# Antibody Fv variants against a thioredoxin family protein

The target is a thioredoxin family protein from Gammaproteobacteria.

Target sequence: AGQPVLLDWYADWCISCKVIEHEVLNAAQVQPQLAAFKLLRFDISASNAEQRSLLDRYQLFGPPALLFFAANGSEITADRVIGEINAGEFAQILTRVRGKLGL

Starting Fv, numbered sequentially along each chain: VH: DVQLQESGPSLVKPSQTLSLTCSVTGDSITENIRSWIRKFPGNRLEYMGYVYNRGQNNYNPSLKSRISITRDTSKNQYYLDLNSVTTEDTATYYCANGMMTYWGQGTLVTVSA VL: DIVLTQSPATLSVTPGNSVSLSCRASQSYGVGRHWYQQKSHESPRLLIKFVDTLNSGIPSRFSGSGSGTDFTLSINSVETEDFGMYFCQQTPNFIATFGGGTKLEIK

In silico complex, binder last:
């Protein structure tokens, strides 16, 4: 709705997803920067055909993944986060994405 | 029309660094992750790792201390460096695109004194 | 560590007959079950992605199925060009894991 989006691809069985939530998304150097984004989660825990079709459409192997969208709905594909990442690295990505979006 | 091609030496001595290049045409290496896979004698496949934008890398834990995957977007190439090789690293090495729908032809690297 | 066990290791079949290749995962999580074919002196070719989605350009005689830890690649009416190695792959982690392969050979 006119706000940039951070889309979080998640599953309950995904250990790396839980590490990212606790050690990266909640980190002090990350949390203030997330305020610029609407945070959405795509829960694929059931692994059903619809969820597999969405992964195929976005060309993702599975969780964990963090995708950025501009306010107009277009994805900033150059800055996807796929797999594990630490808080310092993610903070740098957030700075870069906010710069691209004028935030 | 996406094509990937591996290049590099076919023979490497033990304890040295194995270095390979993947040259990509018909696709930009910034569009998705870029992978290295190897096939050992006996038909066992091992995913080695990937490189992605802005240095986002992920490596098979079994190789983590020895492997580096890097890229040069101006040449549309990415690279494998495997340090401290032994004869157990003899394999055919492949590069592949993000969803592994396109693979290079493979290059056999023999590690031998 | 996730282990993918493929069975049988070798499957002999007369062209025209149908076969099924099995892949069993040691853990039952993930959405990424993929199947590859590798013929002699060729690179692997993706056949089936995400359990049951046929990759573009792959003949409809190939199909995939399964859930949980048990996944199957089926080939209806095997043709002579189908002989070779078949590998399953799991991608629930950021590092892909391959099965040990099944060799499909002429009976």
């Amino acid at each position: 709705a006119g706000q940039p989006v951070l889309l979080d691809w998640y599953a309950d069985w995904c250990i790396s997803c839980k590490v990212i939530e606790h050690e990266v998304l909640n980190a002090a150097q990350v949390q203030p920067q997330l305020a610029a984004f609407k945070l959405l989660r795509f829960d694929i825990s059931a692994s059903n055909a619809e969820q597999r079709s969405l992964l195929d459409r976005y060309q993702l192997f599975g969780p964990p993944a963090l995708l950025f969208f501009a306010a107009n709905g277009s994805e900033i594909t150059a800055d996807r986060v796929i797999g594990e990442i630490n808080a310092g690295e993610f903070a740098q990505i957030l700075t870069r994405v906010r710069g691209k979006l004028g935030l | 029309d996406v094509q990937l091609q591996e290049s590099g030496p076919s023979l490497v001595k033990p304890s040295q660094t194995l270095s390979l290049t993947c040259s990509v045409t018909g696709d930009s290496i910034t569009e998705n992750i870029r992978s290295w896979i190897r096939k050992f004698p006996g038909n066992r496949l091992e995913y080695m790792g990937y490189v992605y934008n802005r240095g986002q890398n992920n490596y098979n834990p079994s190789l983590k201390s020895r492997i580096s995957i890097t890229r040069d977007t101006s040449k549309n190439q990415y690279y494998l460096d495997l340090n401290s090789v032994t004869t157990e690293d003899t394999a055919t090495y492949y590069c592949a695109n993000g969803m592994m729908t396109y693979w290079g032809q493979g290059t056999l690297v023999t590690v031998s004194a | 560590d996730i282990v993918l066990t493929q069975s049988p290791a070798t499957l002999s079949v007369t062209p025209g007959n149908s076969v099924s290749l099995s892949c069993r995962a040691s853990q039952s999580y993930g959405v990424g079950r993929h199947w590859y074919q590798q013929k002699s002196h060729e690179s692997p070719r993706l056949l089936i992605k995400f359990v049951d989605t046929l990759n573009s350009g792959i003949p409809s005689r190939f199909s995939g199925s399964g859930s949980g830890t048990d996944f199957t690649l089926s080939i209806n009416s095997v043709e002579t060009e189908d002989f070779g190695m078949y590998f399953c792959q799991q991608t629930p982690n950021f590092i892909a894991t391959f099965g040990g392969g099944t060799k499909l050979e002429i009976k």

All structures and outcomes here are computed predictions, and none has been tested by experiment.

## 1. Heavy-chain Gln56Ser

Heavy-chain Gln56, in CDR-H2, hydrogen-bonds to the backbone of target Arg80. With serine in its place, computed binding is about the same, so the starting design remains the current lead.

Ser56 makes a backbone-to-backbone hydrogen bond with target Glu84. Heavy-chain Tyr52 moves its hydrogen bond from target Thr77 to Arg80, and heavy-chain Asn53 loses its bond to target Ala78. The gains and losses appear to cancel.

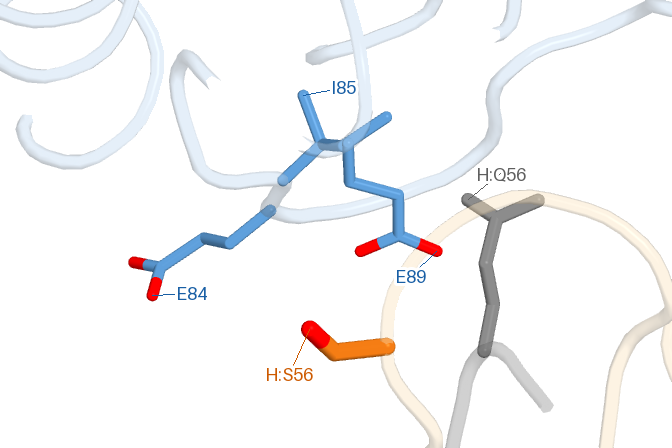
Heavy-chain Gln56Ser near target Glu84, Ile85 and Glu89, with the old binder overlaid on the new pose, the old side chain gray, the new one orange and target residues blue. In every panel, a dashed line is a polar contact in that particular model; only those that persist from model to model count as bonds in the text.

## 2. Light-chain Asp52Trp

Tryptophan replaces light-chain Asp52, a CDR-L2 residue that forms a salt bridge with target Arg52. The variant is predicted to bind much more weakly and is dropped.

No reliable pose emerges, so the new contacts are unknown. Losing the charge pair probably hurts, and the bulky ring may also be hard to accommodate.

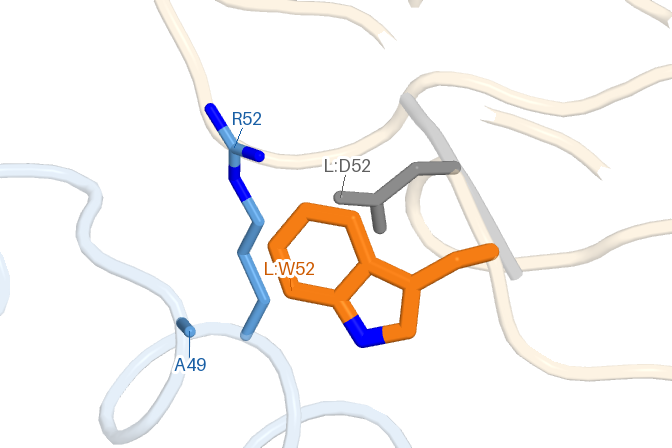
Light-chain Asp52Trp with target Ala49 and Arg52.

## 3. Heavy-chain Met99Lys

In CDR-H3, heavy-chain Met99 lies against target Gln59, Leu60 and Phe61. Computed binding goes down when it becomes lysine, and methionine stays.

The modelled complex is too uncertain to read. A plausible cause is the cost of placing a charge against a largely nonpolar patch.

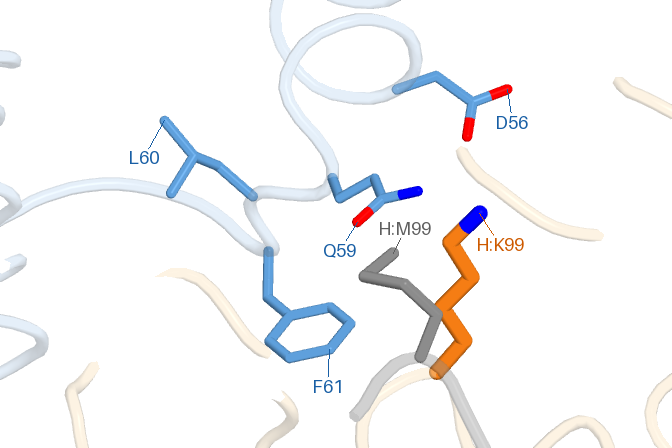
Heavy-chain Met99Lys with target Asp56, Gln59, Leu60 and Phe61.

## 4. Light-chain Gly30Asp

This substitution puts aspartate at light-chain Gly30 in CDR-L1, which only grazes target Trp13 and Ser47. Predicted binding hardly moves, and the current lead is unchanged.

Asp30 makes only faint contact with target Trp13 and Phe61, which suggests that neither residue contributes much from this position.

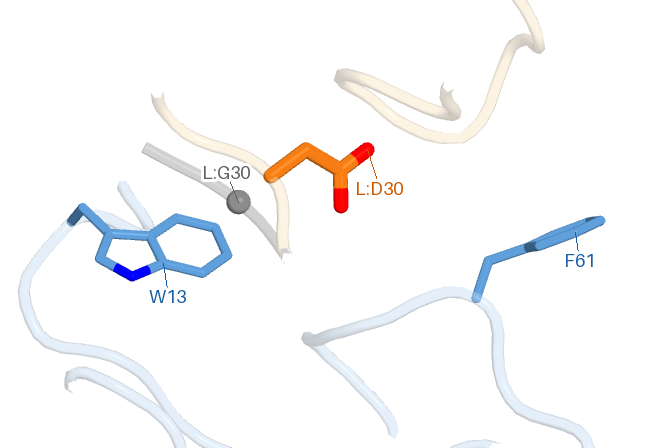
Light-chain Gly30Asp with target Trp13 and Phe61.

## 5. Heavy-chain Ile33Leu

Heavy-chain Ile33, in CDR-H1, rests against target Phe61. Changing it to leucine leaves computed binding level, so the substitution is not kept.

Leu33 touches target Ile82 instead, and light-chain Val31 picks up target Ile44. The result looks like an even trade of nonpolar contacts.

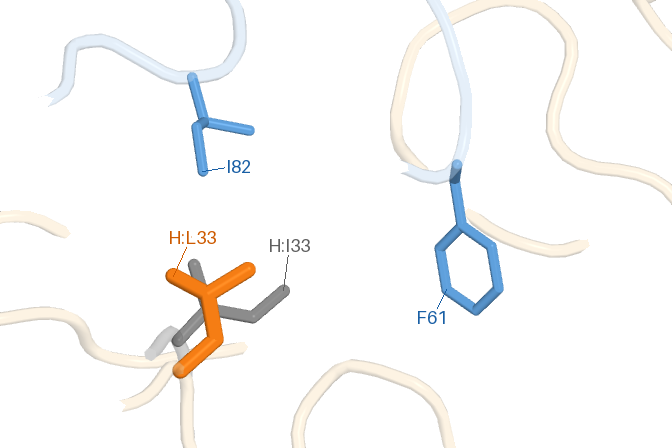
Heavy-chain Ile33Leu with target Phe61 and Ile82.

## 6. Light-chain Phe50Trp

Light-chain Phe50 in CDR-L2 sits against target Arg52, Leu55 and Asp56, and its backbone hydrogen-bonds to that arginine. The tryptophan variant is predicted to bind more weakly and is set aside.

Its pose cannot be assigned with confidence. Because tryptophan is still aromatic, the likely problem is the size or shape of its ring.

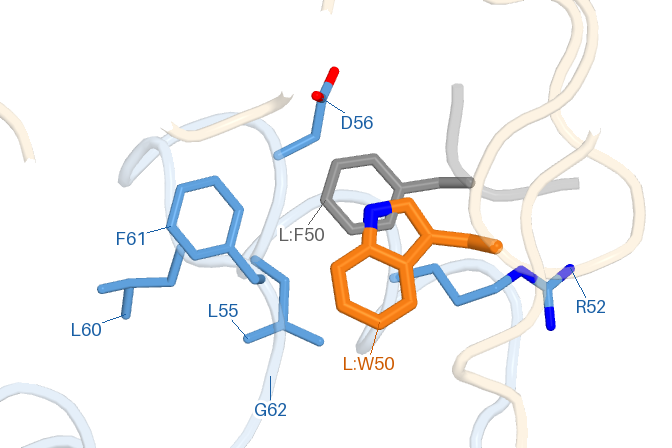
Light-chain Phe50Trp with target Arg52, Leu55, Asp56, Leu60, Phe61 and Gly62.

## 7. Heavy-chain Tyr52Phe

Heavy-chain Tyr52 in CDR-H2 contacts target Arg80 and Ile82 and hydrogen-bonds to the backbone of target Thr77. Phenylalanine removes its hydroxyl. Computed binding goes up, and this variant becomes the current lead.

Phe52 gives up the hydrogen bond but stays against target Arg80 and Ile82. Elsewhere, light-chain Val31 gains contact with target Ile44, and light-chain His34 with target Phe61. The ring seems to be the useful part, and losing the hydroxyl may let the Fv settle more closely.

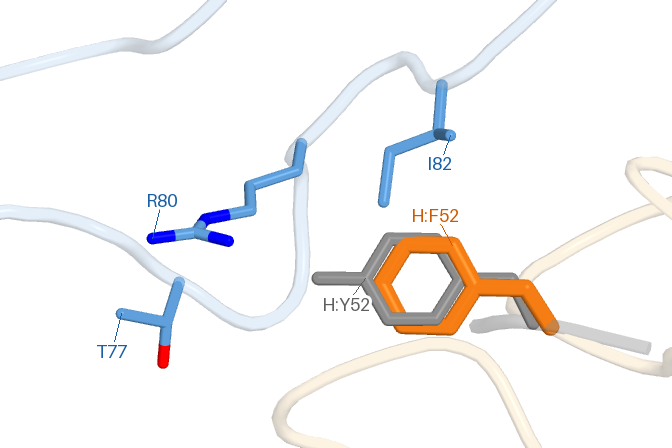
Heavy-chain Tyr52Phe with target Thr77, Arg80 and Ile82.

## 8. Light-chain Val31Asp

Aspartate replaces light-chain Val31 in CDR-L1, which touches target Trp13, Ile44 and Leu55 in the current lead. Computed binding falls sharply, and valine is retained.

There is no dependable pose to inspect. Valine's partners are all hydrophobic, so a carboxylate among them would probably shed its water with little compensation.

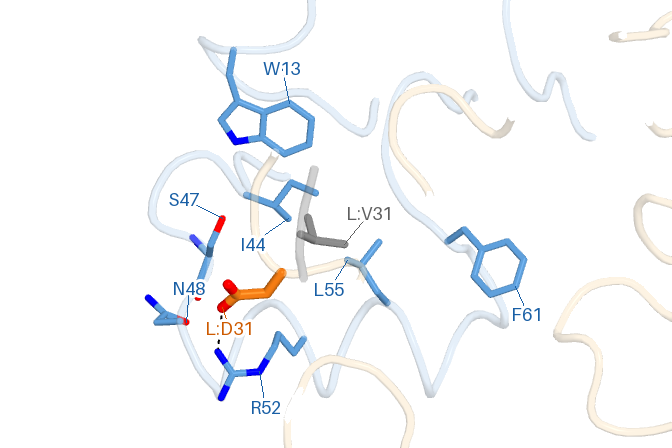
Light-chain Val31Asp with target Trp13, Ile44, Ser47, Asn48, Arg52, Leu55 and Phe61.

## 9. Heavy-chain Gln56Ser with Phe52 present

In the current lead, heavy-chain Gln56 hydrogen-bonds to the backbone at target Arg80 and Ile82. With serine here, the variant is predicted to bind more tightly and takes over as the current lead.

Ser56 touches target Ile82 and bonds to its backbone. Heavy-chain Phe52 gains target Ala78, and heavy-chain Asn53 bonds to the backbone of target Arg80. Heavy-chain Arg54 loses contact with target Arg96, as does light-chain Val31 with target Ile44. A shorter side chain may let CDR-H2 fit more snugly. The same substitution is neutral in variant 1, so its predicted benefit depends on heavy-chain Tyr52Phe.

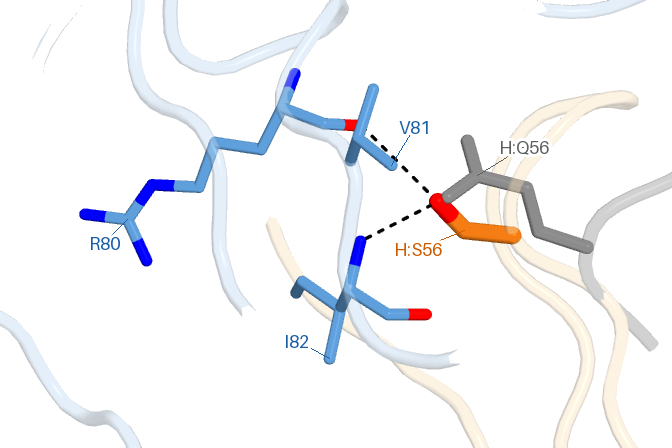
Heavy-chain Gln56Ser with target Arg80, Val81 and Ile82.

## 10. Light-chain Thr91Pro

Light-chain Thr91, a CDR-L3 residue in contact with target Phe61, becomes proline. Computed binding rises, and the substitution joins the current lead.

Pro91 keeps that contact, and heavy-chain Ile33 now meets the same ring. Heavy-chain Arg54 gains hydrogen bonds to the backbone of target Ile82 and Glu84, while heavy-chain Tyr50 and Ser56 lose theirs to Ile82 and heavy-chain Phe52 leaves target Ala78. Proline may stiffen the loop and offer Phe61 a less polar surface, though the heavy-chain rearrangement could also contribute.

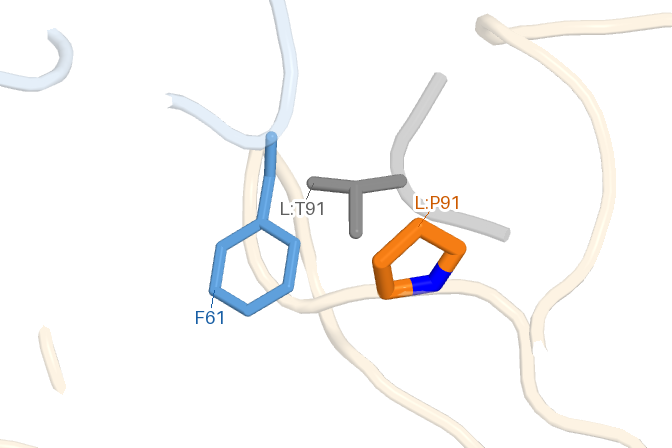
Light-chain Thr91Pro with target Phe61.

## 11. Heavy-chain Met99Leu

Heavy-chain Met99 still spans target Gln59, Leu60 and Phe61. With leucine there, the Fv is predicted to bind more weakly, so the current lead stands.

Leu99 reaches target Gln59 and Phe61 but not Leu60. Together with the lysine variant, this suggests that the site favors a side chain that is long and flexible as well as uncharged.

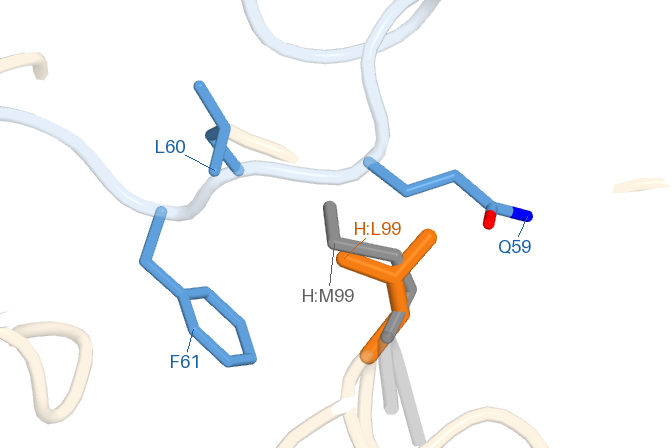
Heavy-chain Met99Leu with target Gln59, Leu60 and Phe61.

## 12. Heavy-chain Glu31Asn

Asparagine replaces heavy-chain Glu31 in CDR-H1, which lies against target Thr77. Computed binding is essentially unchanged, and the substitution is not carried forward.

Asn31 only brushes that threonine, so neither the contact nor the negative charge appears to matter much.

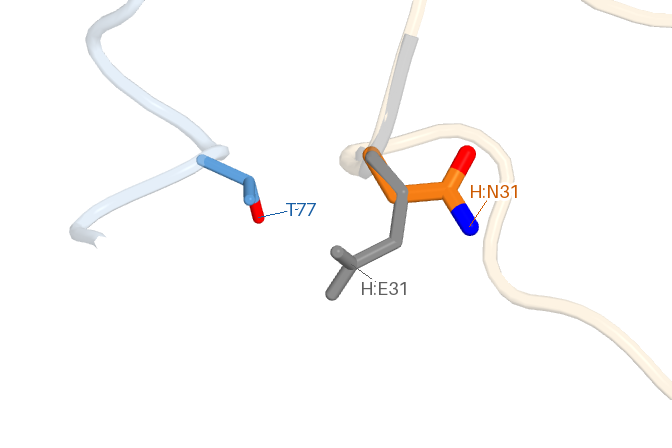
Heavy-chain Glu31Asn with target Thr77.

## 13. Light-chain Phe50Gly

Light-chain Phe50 now contacts target Arg52, Leu55, Asp56 and Phe61, and glycine removes its side chain. The variant is predicted to bind far more weakly and is discarded.

Gly50 retains only a glancing contact with target Arg52, and light-chain Val31 loses target Ser47. A new hydrogen bond from light-chain Asn93 to the backbone of target Gly62 apparently cannot make up for the missing ring. Since tryptophan also lowers computed binding, phenylalanine seems well sized for this space.

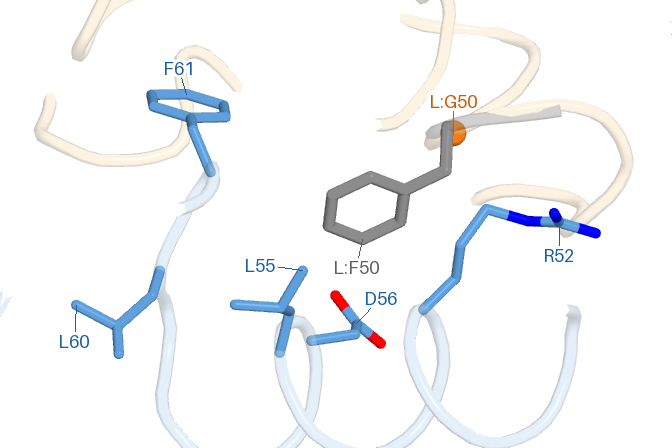
Light-chain Phe50Gly with target Arg52, Leu55, Asp56, Leu60 and Phe61.

## 14. Heavy-chain Arg54Glu

Heavy-chain Arg54 in CDR-H2 hydrogen-bonds to the backbone of target Ile82, Gly83 and Glu84 and touches target Ile85. Glutamate reverses its charge. Computed binding drops steeply, and arginine stays.

Glu54 forms a salt bridge with target Arg96 instead. Hydrogen bonds return between heavy-chain Ser56 and target Ile82 and between light-chain Phe50 and target Arg52, while light-chain Val31 loses target Ser47 and Arg52. Glutamate's side chain cannot donate hydrogen bonds to backbone carbonyls as arginine's can, and that loss probably outweighs the gains.

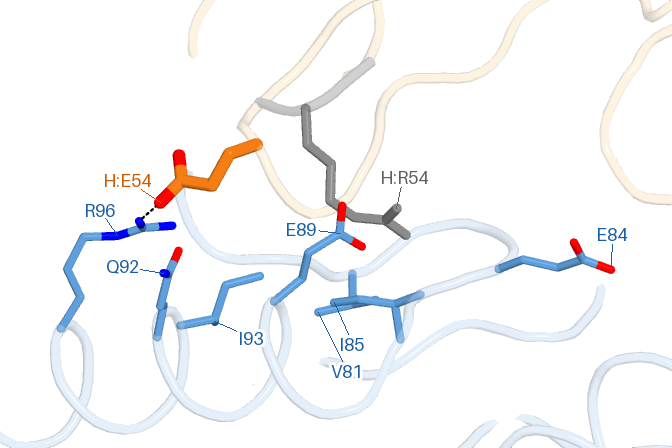
Heavy-chain Arg54Glu with target Val81, Glu84, Ile85, Glu89, Gln92, Ile93 and Arg96.

## 15. Heavy-chain Asn57Tyr

Tyrosine replaces heavy-chain Asn57, a CDR-H2 residue with no consistent target contact. Predicted binding holds steady, and the current lead is kept.

Tyr57 touches target Glu89 and hydrogen-bonds to it. The contacts alone do not explain why this brings no gain, though the bond may merely replace bonds to water.

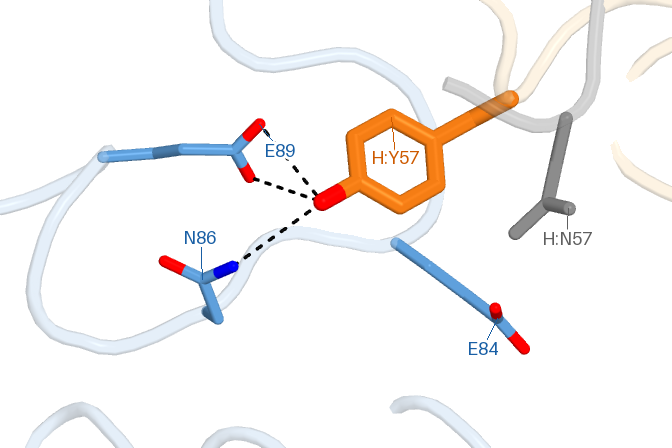
Heavy-chain Asn57Tyr with target Glu84, Asn86 and Glu89.

## The resulting design

The best design combines heavy-chain Tyr52Phe and Gln56Ser with light-chain Thr91Pro. It is predicted to bind much more tightly than the starting Fv, and its interface is modelled with confidence.

Final sequence: VH: DVQLQESGPSLVKPSQTLSLTCSVTGDSITENIRSWIRKFPGNRLEYMGYVFNRGSNNYNPSLKSRISITRDTSKNQYYLDLNSVTTEDTATYYCANGMMTYWGQGTLVTVSA VL: DIVLTQSPATLSVTPGNSVSLSCRASQSYGVGRHWYQQKSHESPRLLIKFVDTLNSGIPSRFSGSGSGTDFTLSINSVETEDFGMYFCQQPPNFIATFGGGTKLEIK

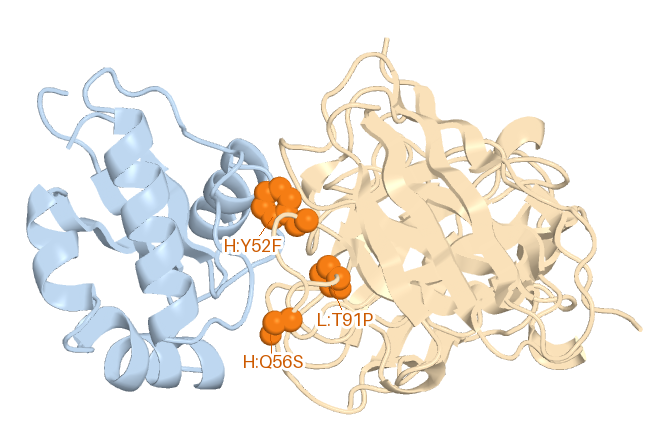
The whole final complex, with the target pale blue, the binder pale orange and the side chains that differ from the start as orange spheres.

## What this target wants from a binder

The predictions favor a largely nonpolar enclosure around target Phe61, formed by heavy-chain Ile33, Met99 and Met100 with light-chain His34, Phe50, Pro91, Pro92 and Asn93. Methionine is preferred to lysine or leucine at heavy-chain 99, phenylalanine to tryptophan or glycine at light-chain 50, and proline to threonine at light-chain 91. Nearby, they favor a small hydrophobic residue at light-chain 31, facing target Trp13 and Leu55, and an acid at light-chain 52 to pair with target Arg52. Light-chain Lys49 also forms a salt bridge with target Asp56, although no variant tests it.

Along target Ala78 to Ile85, the predictions favor hydrogen bonds to the backbone, supplied by heavy-chain Asn53 and Arg54. They also favor phenylalanine at heavy-chain 52 and, once that is present, serine at heavy-chain 56, even though the serine makes no steady contact in the final model.

The changes to avoid, by these predictions, are putting charge against the hydrophobic patches, resizing light-chain Phe50, swapping light-chain Asp52 for a bulky neutral residue and reversing the charge of heavy-chain Arg54. The substitutions tried at light-chain 30 and heavy-chain 31, 33 and 57 make little difference to computed binding.